# Side-chain requirements for a minibinder against CDP-paratose 2-epimerase

A surface that mixes exposed hydrocarbon, charged lysines and backbone polar groups poses a chemical problem: a binder must displace water from the first while compensating for any water it strips from the others. The site considered here, on bacterial CDP-paratose 2-epimerase, presented this mixture across strands, loops and a helical segment.

Target sequence: MSENESIEIGNKINIYNNGLWSYKLETEQLIKSNIKKVFDFYATPKNLNLITPPFLNFKILGNFIDTTAEGMEFTYKLKLHKIPVFWKSRIEQWDPPNKFVDKQLFGPYLKWHHYHFFEAVGDLTKVIDIVYYTVPGGALIHKLFVKKDLINIFNYRKKSLDNIFN

The starting design was a helical minibinder of 73 residues: SKEKKRKKAIELFDAAFDAFAQNPKDPIIKKYTREAMELYKQIGDFEAALLVVAIAISQYGPGFLDLLQEFLQ

Structure prediction before any mutation:
């Protein structure tokens, strides 16, 4: 039985309390493309640049191969409200074309665990994002900065994906 | 001026970040972080000051928790 309450419902982005300083974000999007093409888009690390808002000044660092596999680690540099941060993530699970999971090893959150699910719906693909995250500063920082930032980030991502596929 | 202090605070964030990238244990990291926090407090931007401390704790580690107490003073 879920004890989380929805904090925000906007453009089909739901955010719930999930314990001390912790939250769950979930959202979904229907993409007019087959599951293999959609998954392959996510499997190409450079494509993150296409779906990440410019206000983050997002940059993928270092040399990486152009394929993705379980256990691979990626390092990014970005700015949160003009504060530079490093973000290092690891691909925890890689199950093409249906699922992958990434986890923050180092970055601006105390925890960040992002599940990506892909479901074929006829000739279309349903993409489901579930993020479990813990915010330094808890509810105050979440209300002042993080909630709005995440809603803006995922809405930008949805618009970008719509422009690319739909 | 508030604009000059805000610009300096941002420069201190960049400097702390660069120092961390070179040596995560460099004591200058906390010094620059503290100075940025204080500049935001001086111009009355307590939300930005708190955000600086929160990100520093997460990114640089729990050794930065004492800055939260300093923020409250």
């Amino acid at each position: 039985m879920s004890e989380n309450e929805s904090i925000e419902i906007g453009n089909k982005i739901n955010i719930y309390n999930n314990g001390l300083w912790s939250y769950k974000l979930e959202t979904e999007q229907l993409i007019k493309s087959n599951i293999k093409k959609v998954f392959d888009f996510y499997a190409t690390p450079k494509n993150l640049n296409l779906i990440t808002p410019p206000f983050l000044n997002f940059k993928i660092l270092g040399n990486f191969i152009d394929t993705t596999a379980e256990g691979m680690e990626f390092t990014y540099k970005l700015k949160l409200h003009k504060i530079p941060v490093f973000w290092k993530s690891r691909i925890e699970q890689w199950d093409p074309p249906n699922k992958f999971v990434d986890k923050q090893l180092f970055g601006p959150y105390l925890k960040w665990h992002h599940y990506h699910f892909f479901e074929a719906v006829g000739d279309l693909t349903k993409v489901i994002d579930i993020v479990y995250y813990t915010v330094p500063g808890g509810a105050l920082i979440h209300k002042l900065f993080v909630k709005k930032d995440l809603i803006n980030i995922f809405n930008y991502r949805k618009k970008s994906l719509d422009n690319i596929f739909n | 001026s508030k604009e000059k202090k805000r610009k300096k605070a941002i420069e201190l964030f960049d400097a702390a970040f660069d120092a961390f990238a070179q040596n995560p244990k460099d004591p200058i990291i906390k010094k620059y972080t503290r100075e940025a926090m204080e500049l935001y407090k001086q111009i009355g931007d307590f939300e930005a000051a708190l955000l600086v401390v929160a990100i520093a704790i997460s990114q640089y580690g729990p050794g930065f928790l004492d800055l939260l107490q300093e923020f409250l003073q």

All structures and binding outcomes described here came from computation rather than experiment. Each mutant was made by editing the running best binder and was compared with it.

## 1. Q59R

Predicted affinity after Q59R stood level with that of the starting design, which remained the running best. In binder helix 3, Q59 had hydrogen-bonded to the backbone of target F86 and rested against target F106. Arginine kept only the F106 contact. Packing elsewhere was both lost and gained, and these changes may have balanced out.

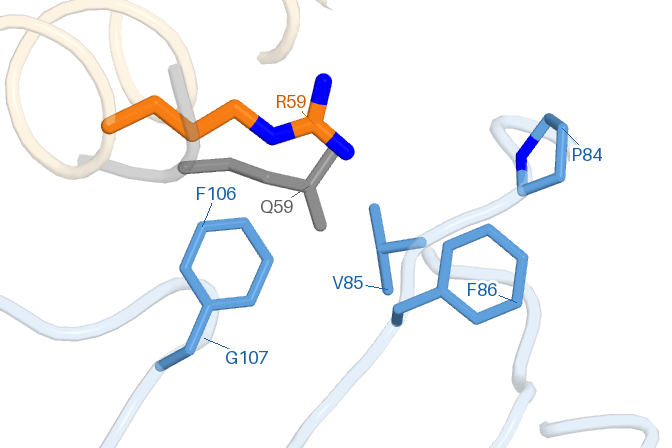
Q59R near target P84, V85, F86 and F106, with the old side chain gray, the new one orange and target residues blue. Here and below, any dashes link polar atoms that lie close in one sampled model; the text goes by what most predictions agree on, which may be fewer bonds.

## 2. F13N

What F13N did, in essence, was boost predicted binding greatly, and this mutant became the running best. In binder helix 1, F13 had lain against target I83 and P84, which asparagine only grazed. Meanwhile, binder D14 gained a salt bridge to target K79, and binder F20 and L51 reached target F86 and I141, respectively. Removing the bulky ring may have let the binder settle more favorably.

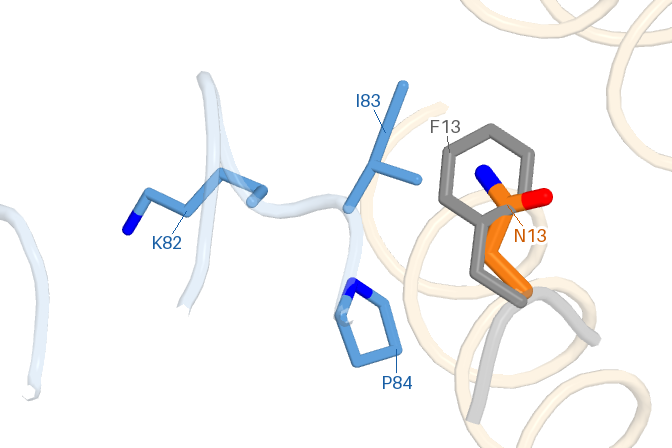
F13N beside target K82, I83 and P84.

## 3. F20Y and I55Y

As long as F20Y and I55Y were included, the binder was predicted to fall far short of the running best. Binder Y20 kept target F106 but lost F86, while binder Y55 added target V85 and P108 to L80 and I83. The salt bridge from binder D14 moved from target K79 to K77. Crowding or burial of a hydroxyl may have outweighed the added packing, but neither edit could be blamed alone.

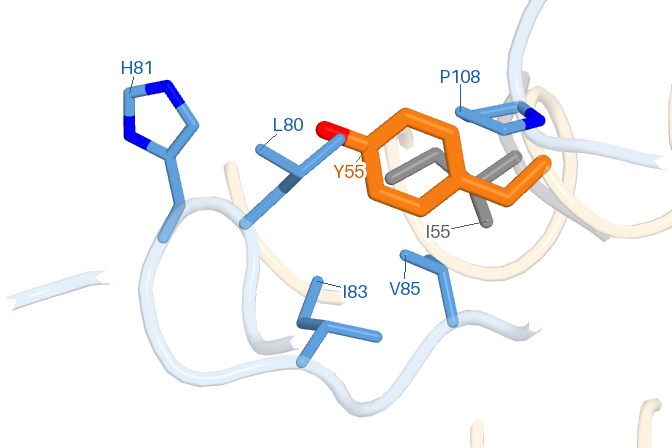
I55Y among target L80, I83, V85 and P108.

## 4. E47K

Our model estimated that E47K did not appreciably change binding, and the edit was not retained. Lysine in helix 3 lay against target L144 and F145, as glutamate had, although some neighboring packing was lost. Tolerance of the charge reversal suggested that this contact relied on the methylene groups common to both side chains.

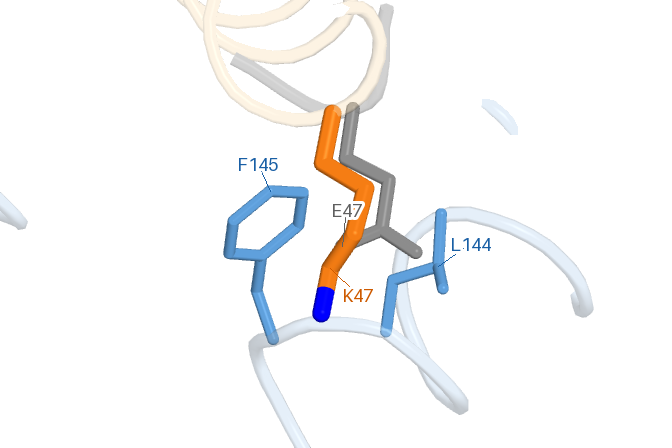
E47K beside target L144 and F145.

## 5. F17V

Carrying F17V, the binder was predicted to attach far less firmly. From helix 1, F17 had spanned the target strand residues K77, P84, V85 and F86, whereas valine reached only P84 and F86. A small branched side chain apparently could not replace the broad face of the ring.

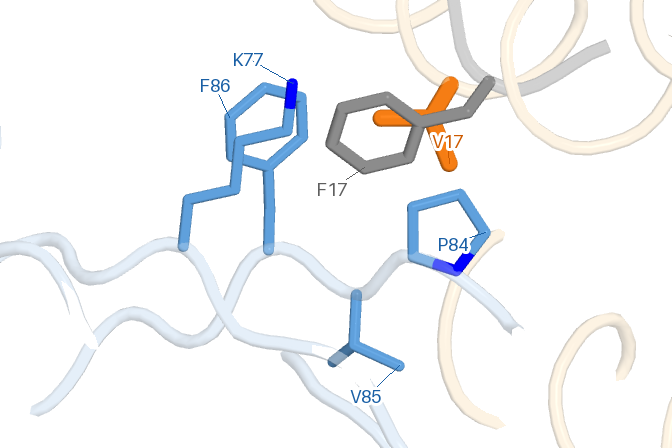
F17V with target K77, P84, V85 and F86.

## 6. E47V

E47V likely disfavored complex formation, and by a large computed margin. Valine still touched target L144 and F145, so the contacts did not explain the loss. Since lysine had been tolerated, the position may have needed a long, flexible side chain with a water-compatible tip.

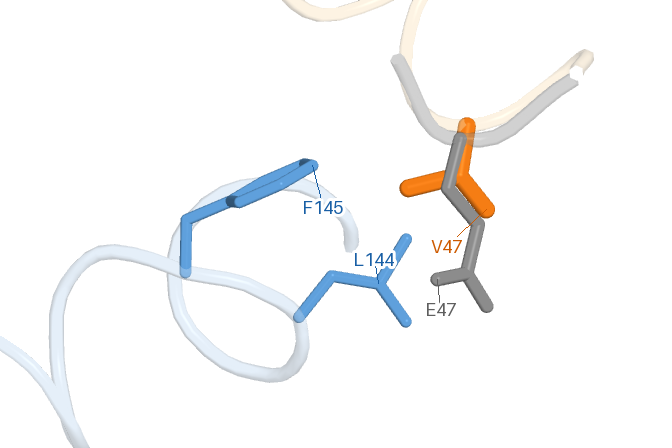
E47V beside target L144 and F145.

## 7. L50F and Q59I

Predicted affinity after L50F and Q59I stood far below that of the running best. Binder L50 had contacted target L140 and I141, and binder Q59 had hydrogen-bonded to the backbone of target P84 and F86. The mutant could not be placed reliably on the target, leaving its contacts unknown. Isoleucine lacks the amide for those bonds and phenylalanine may have been too bulky, but their effects were not separated.

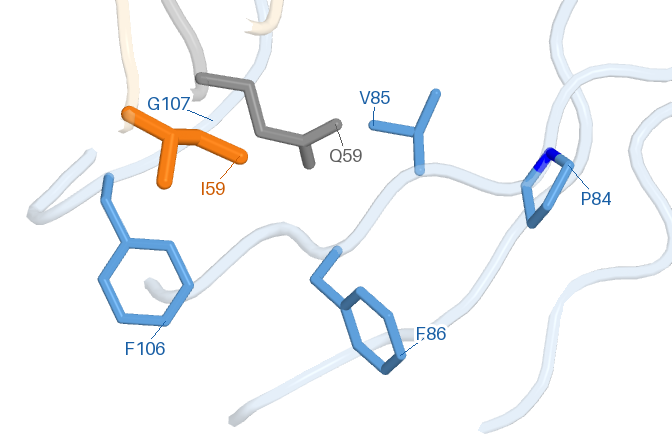
Q59I near target P84, V85, F86 and F106.

## 8. S58L

What S58L did, essentially, was leave modelled binding as it was, so it was not kept. Serine in helix 3 had touched target P108 and hydrogen-bonded to its backbone. Leucine traded that bond for wider packing across target P108, Y109 and P136, but binder A54 lost target P136 and I141. The gains and losses plausibly cancelled.

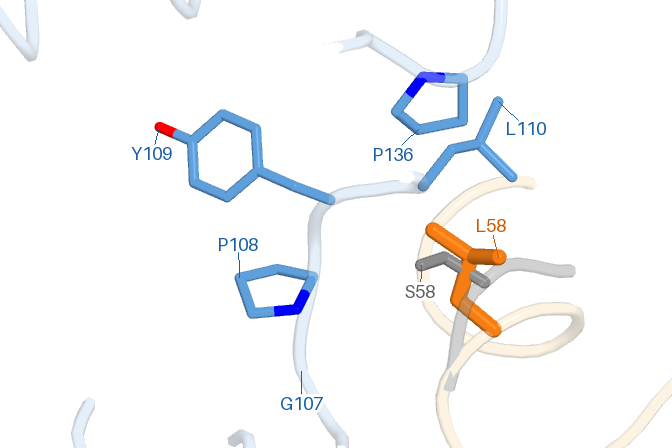
S58L among target P108, Y109 and P136.

## 9. S58V

With S58V included, the binder was expected to outbind the running best, and the edit was carried forward. Valine also gave up the hydrogen bond and sat against target P108 and P136. Some packing elsewhere was lost, so the contacts explained the gain only partly. A compact nonpolar group may have suited these proline rings better than either polar serine or the longer leucine.

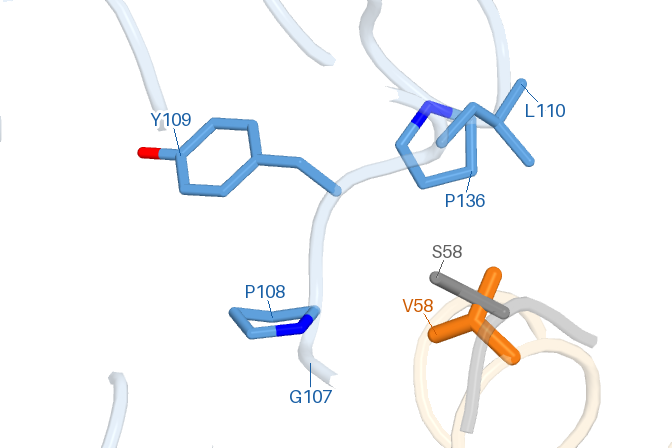
S58V among target P108, Y109 and P136.

## 10. F20G

Our model estimated that F20G diminished binding. Binder F20 had leaned on target F86, whereas glycine made no lasting contact with the target. Binder N13 gained a hydrogen bond to the backbone of target K82, but this apparently did not offset the missing ring or glycine's tendency to loosen a helix.

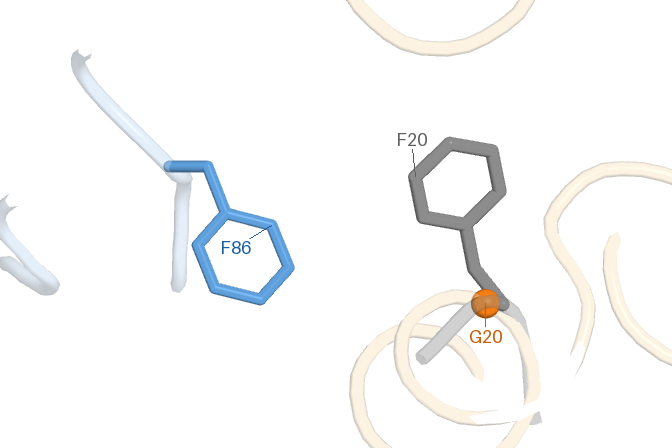
F20G beside target F86.

## 11. Q22E and E47K

Carrying Q22E and E47K, the binder was predicted to attach about as firmly as the running best, and neither edit was kept. Position 22 in helix 1 had no persistent target partner before or after, and binder K47 preserved the packing against target L144 and F145. Charge seemed to matter little at these positions.

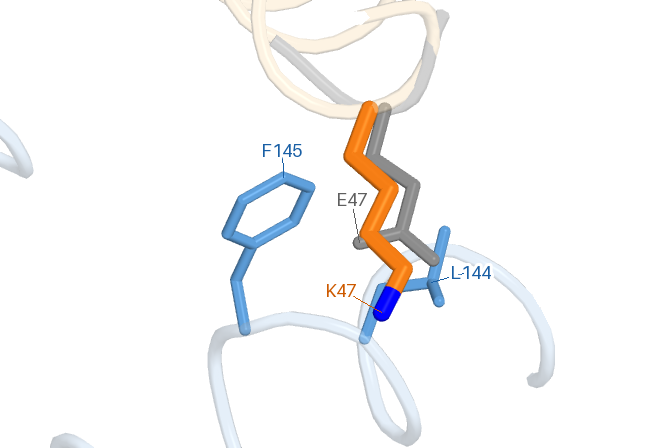
E47K next to target L144 and F145.

## 12. F17W

F17W likely disfavored complex formation, with a large predicted loss. Tryptophan retained target K77, P84 and F86 but lost V85, and binder A21 parted from target F86. Taken with F17V, this suggested a surface matched to phenylalanine, where a smaller or larger side chain fitted poorly.

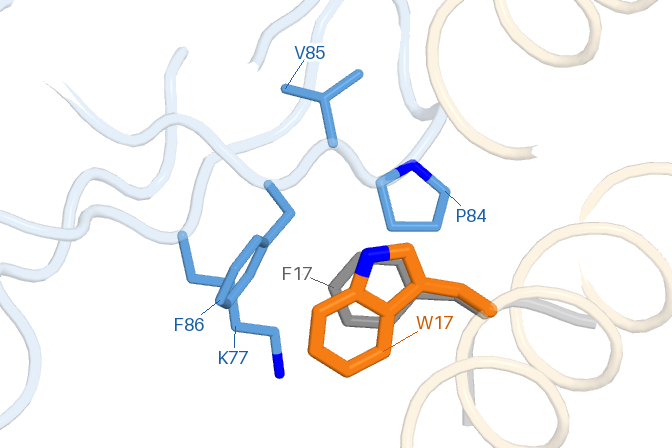
F17W with target K77, P84, V85 and F86.

## 13. E38Q

Computed affinity after E38Q stood level with that of the running best, which was left unchanged. Neither glutamate nor glutamine at this helix 2 position engaged the target consistently, which probably explained why removing the charge had so little effect.

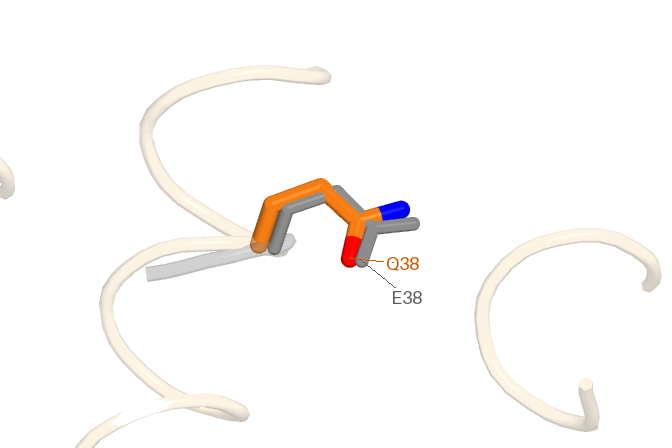
E38Q, with no target residue near enough to be drawn.

## 14. A48I and A54V

What A48I and A54V did together was boost predicted binding, and this mutant became the running best. In helix 3, A48 had only brushed target F145, and A54 target I141. Binder I48 now packed against target H81 and F145, and binder V54 against target P136 and I141, although binder L50 lost target L140. The larger aliphatic groups probably filled spare space, but the credit belonged to the pair.

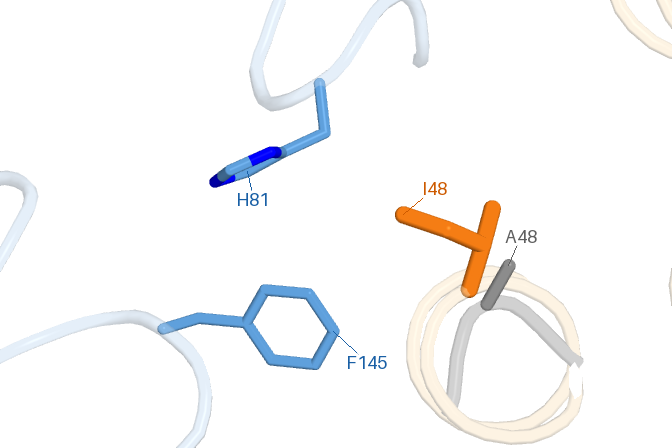
A48I beside target H81 and F145.

## 15. V54K and Q59A

As long as V54K and Q59A were present, the binder was expected to underperform the running best by a wide margin. No trustworthy arrangement of the complex emerged, so only the old contacts offered guidance. Lysine would have placed a charge where binder V54 met the nonpolar target P136 and I141. Alanine removed the amide through which binder Q59 bonded to the backbone of target F86. Either edit, or both, could have been responsible.

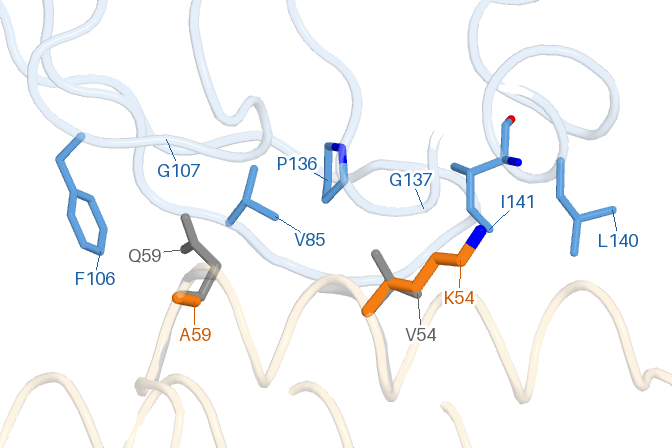
V54K and Q59A laid onto the earlier design's pose, near target V85, F106, P136 and I141.

## 16. E47K

Our model estimated that E47K left binding essentially unchanged in this background too, and it was not adopted. Lysine again took over glutamate's contacts with target L144 and F145, consistent with side-chain shape mattering more than the sign of the charge.

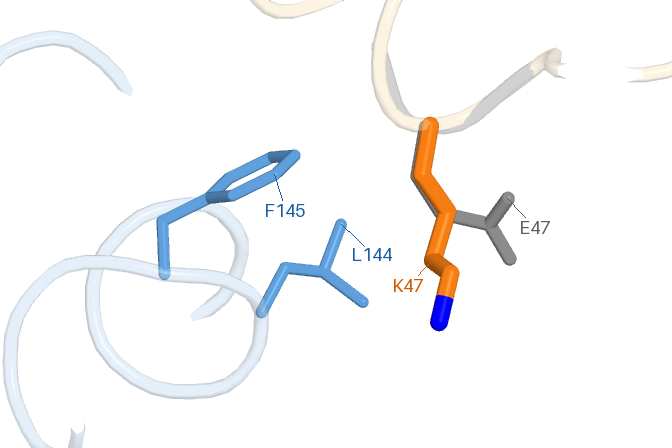
E47K against target L144 and F145.

## The final design and what the target asked of it

The best design overall carried F13N, A48I, A54V and S58V: SKEKKRKKAIELNDAAFDAFAQNPKDPIIKKYTREAMELYKQIGDFEIALLVVVIAIVQYGPGFLDLLQEFLQ

It was predicted to bind far better than the starting design, and its interface was modelled with confidence.

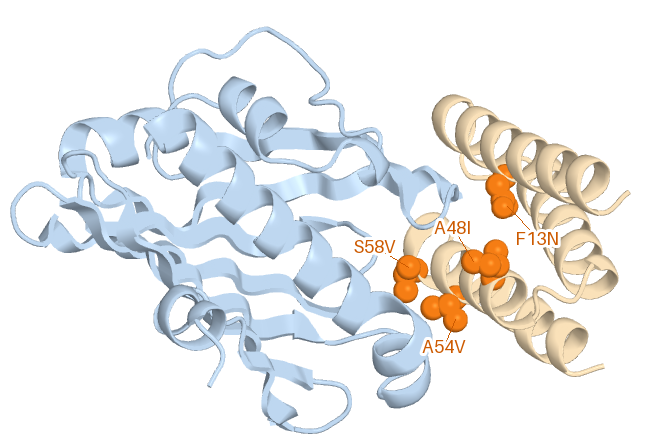
The final complex, with the target pale blue, the binder pale orange and the side chains changed by F13N, A48I, A54V and S58V as orange spheres.

In binder helix 1, the predictions favored phenylalanine at 17 across the target strands, phenylalanine over glycine at 20, and the smaller, polar asparagine over phenylalanine at 13. Binder D14 supplied a salt bridge to target K79.

In helix 3, they favored an aliphatic face. Binder I48, L51, V52 and I55 covered the region around target H81, I83 and F145, while binder L50, V54 and V58 covered target I141, P136 and P108. This face was flanked by glutamine at 59, bonded to the backbone of target F86, and by a long side chain of either charge at 47.

The predictions argued against valine or tryptophan at binder position 17, glycine at 20 and valine at 47. They also disfavored F20Y with I55Y, L50F with Q59I, and V54K with Q59A, although these were judged only as pairs. Overall, they favored nonpolar side chains sized to each patch of the target over added bulk alone.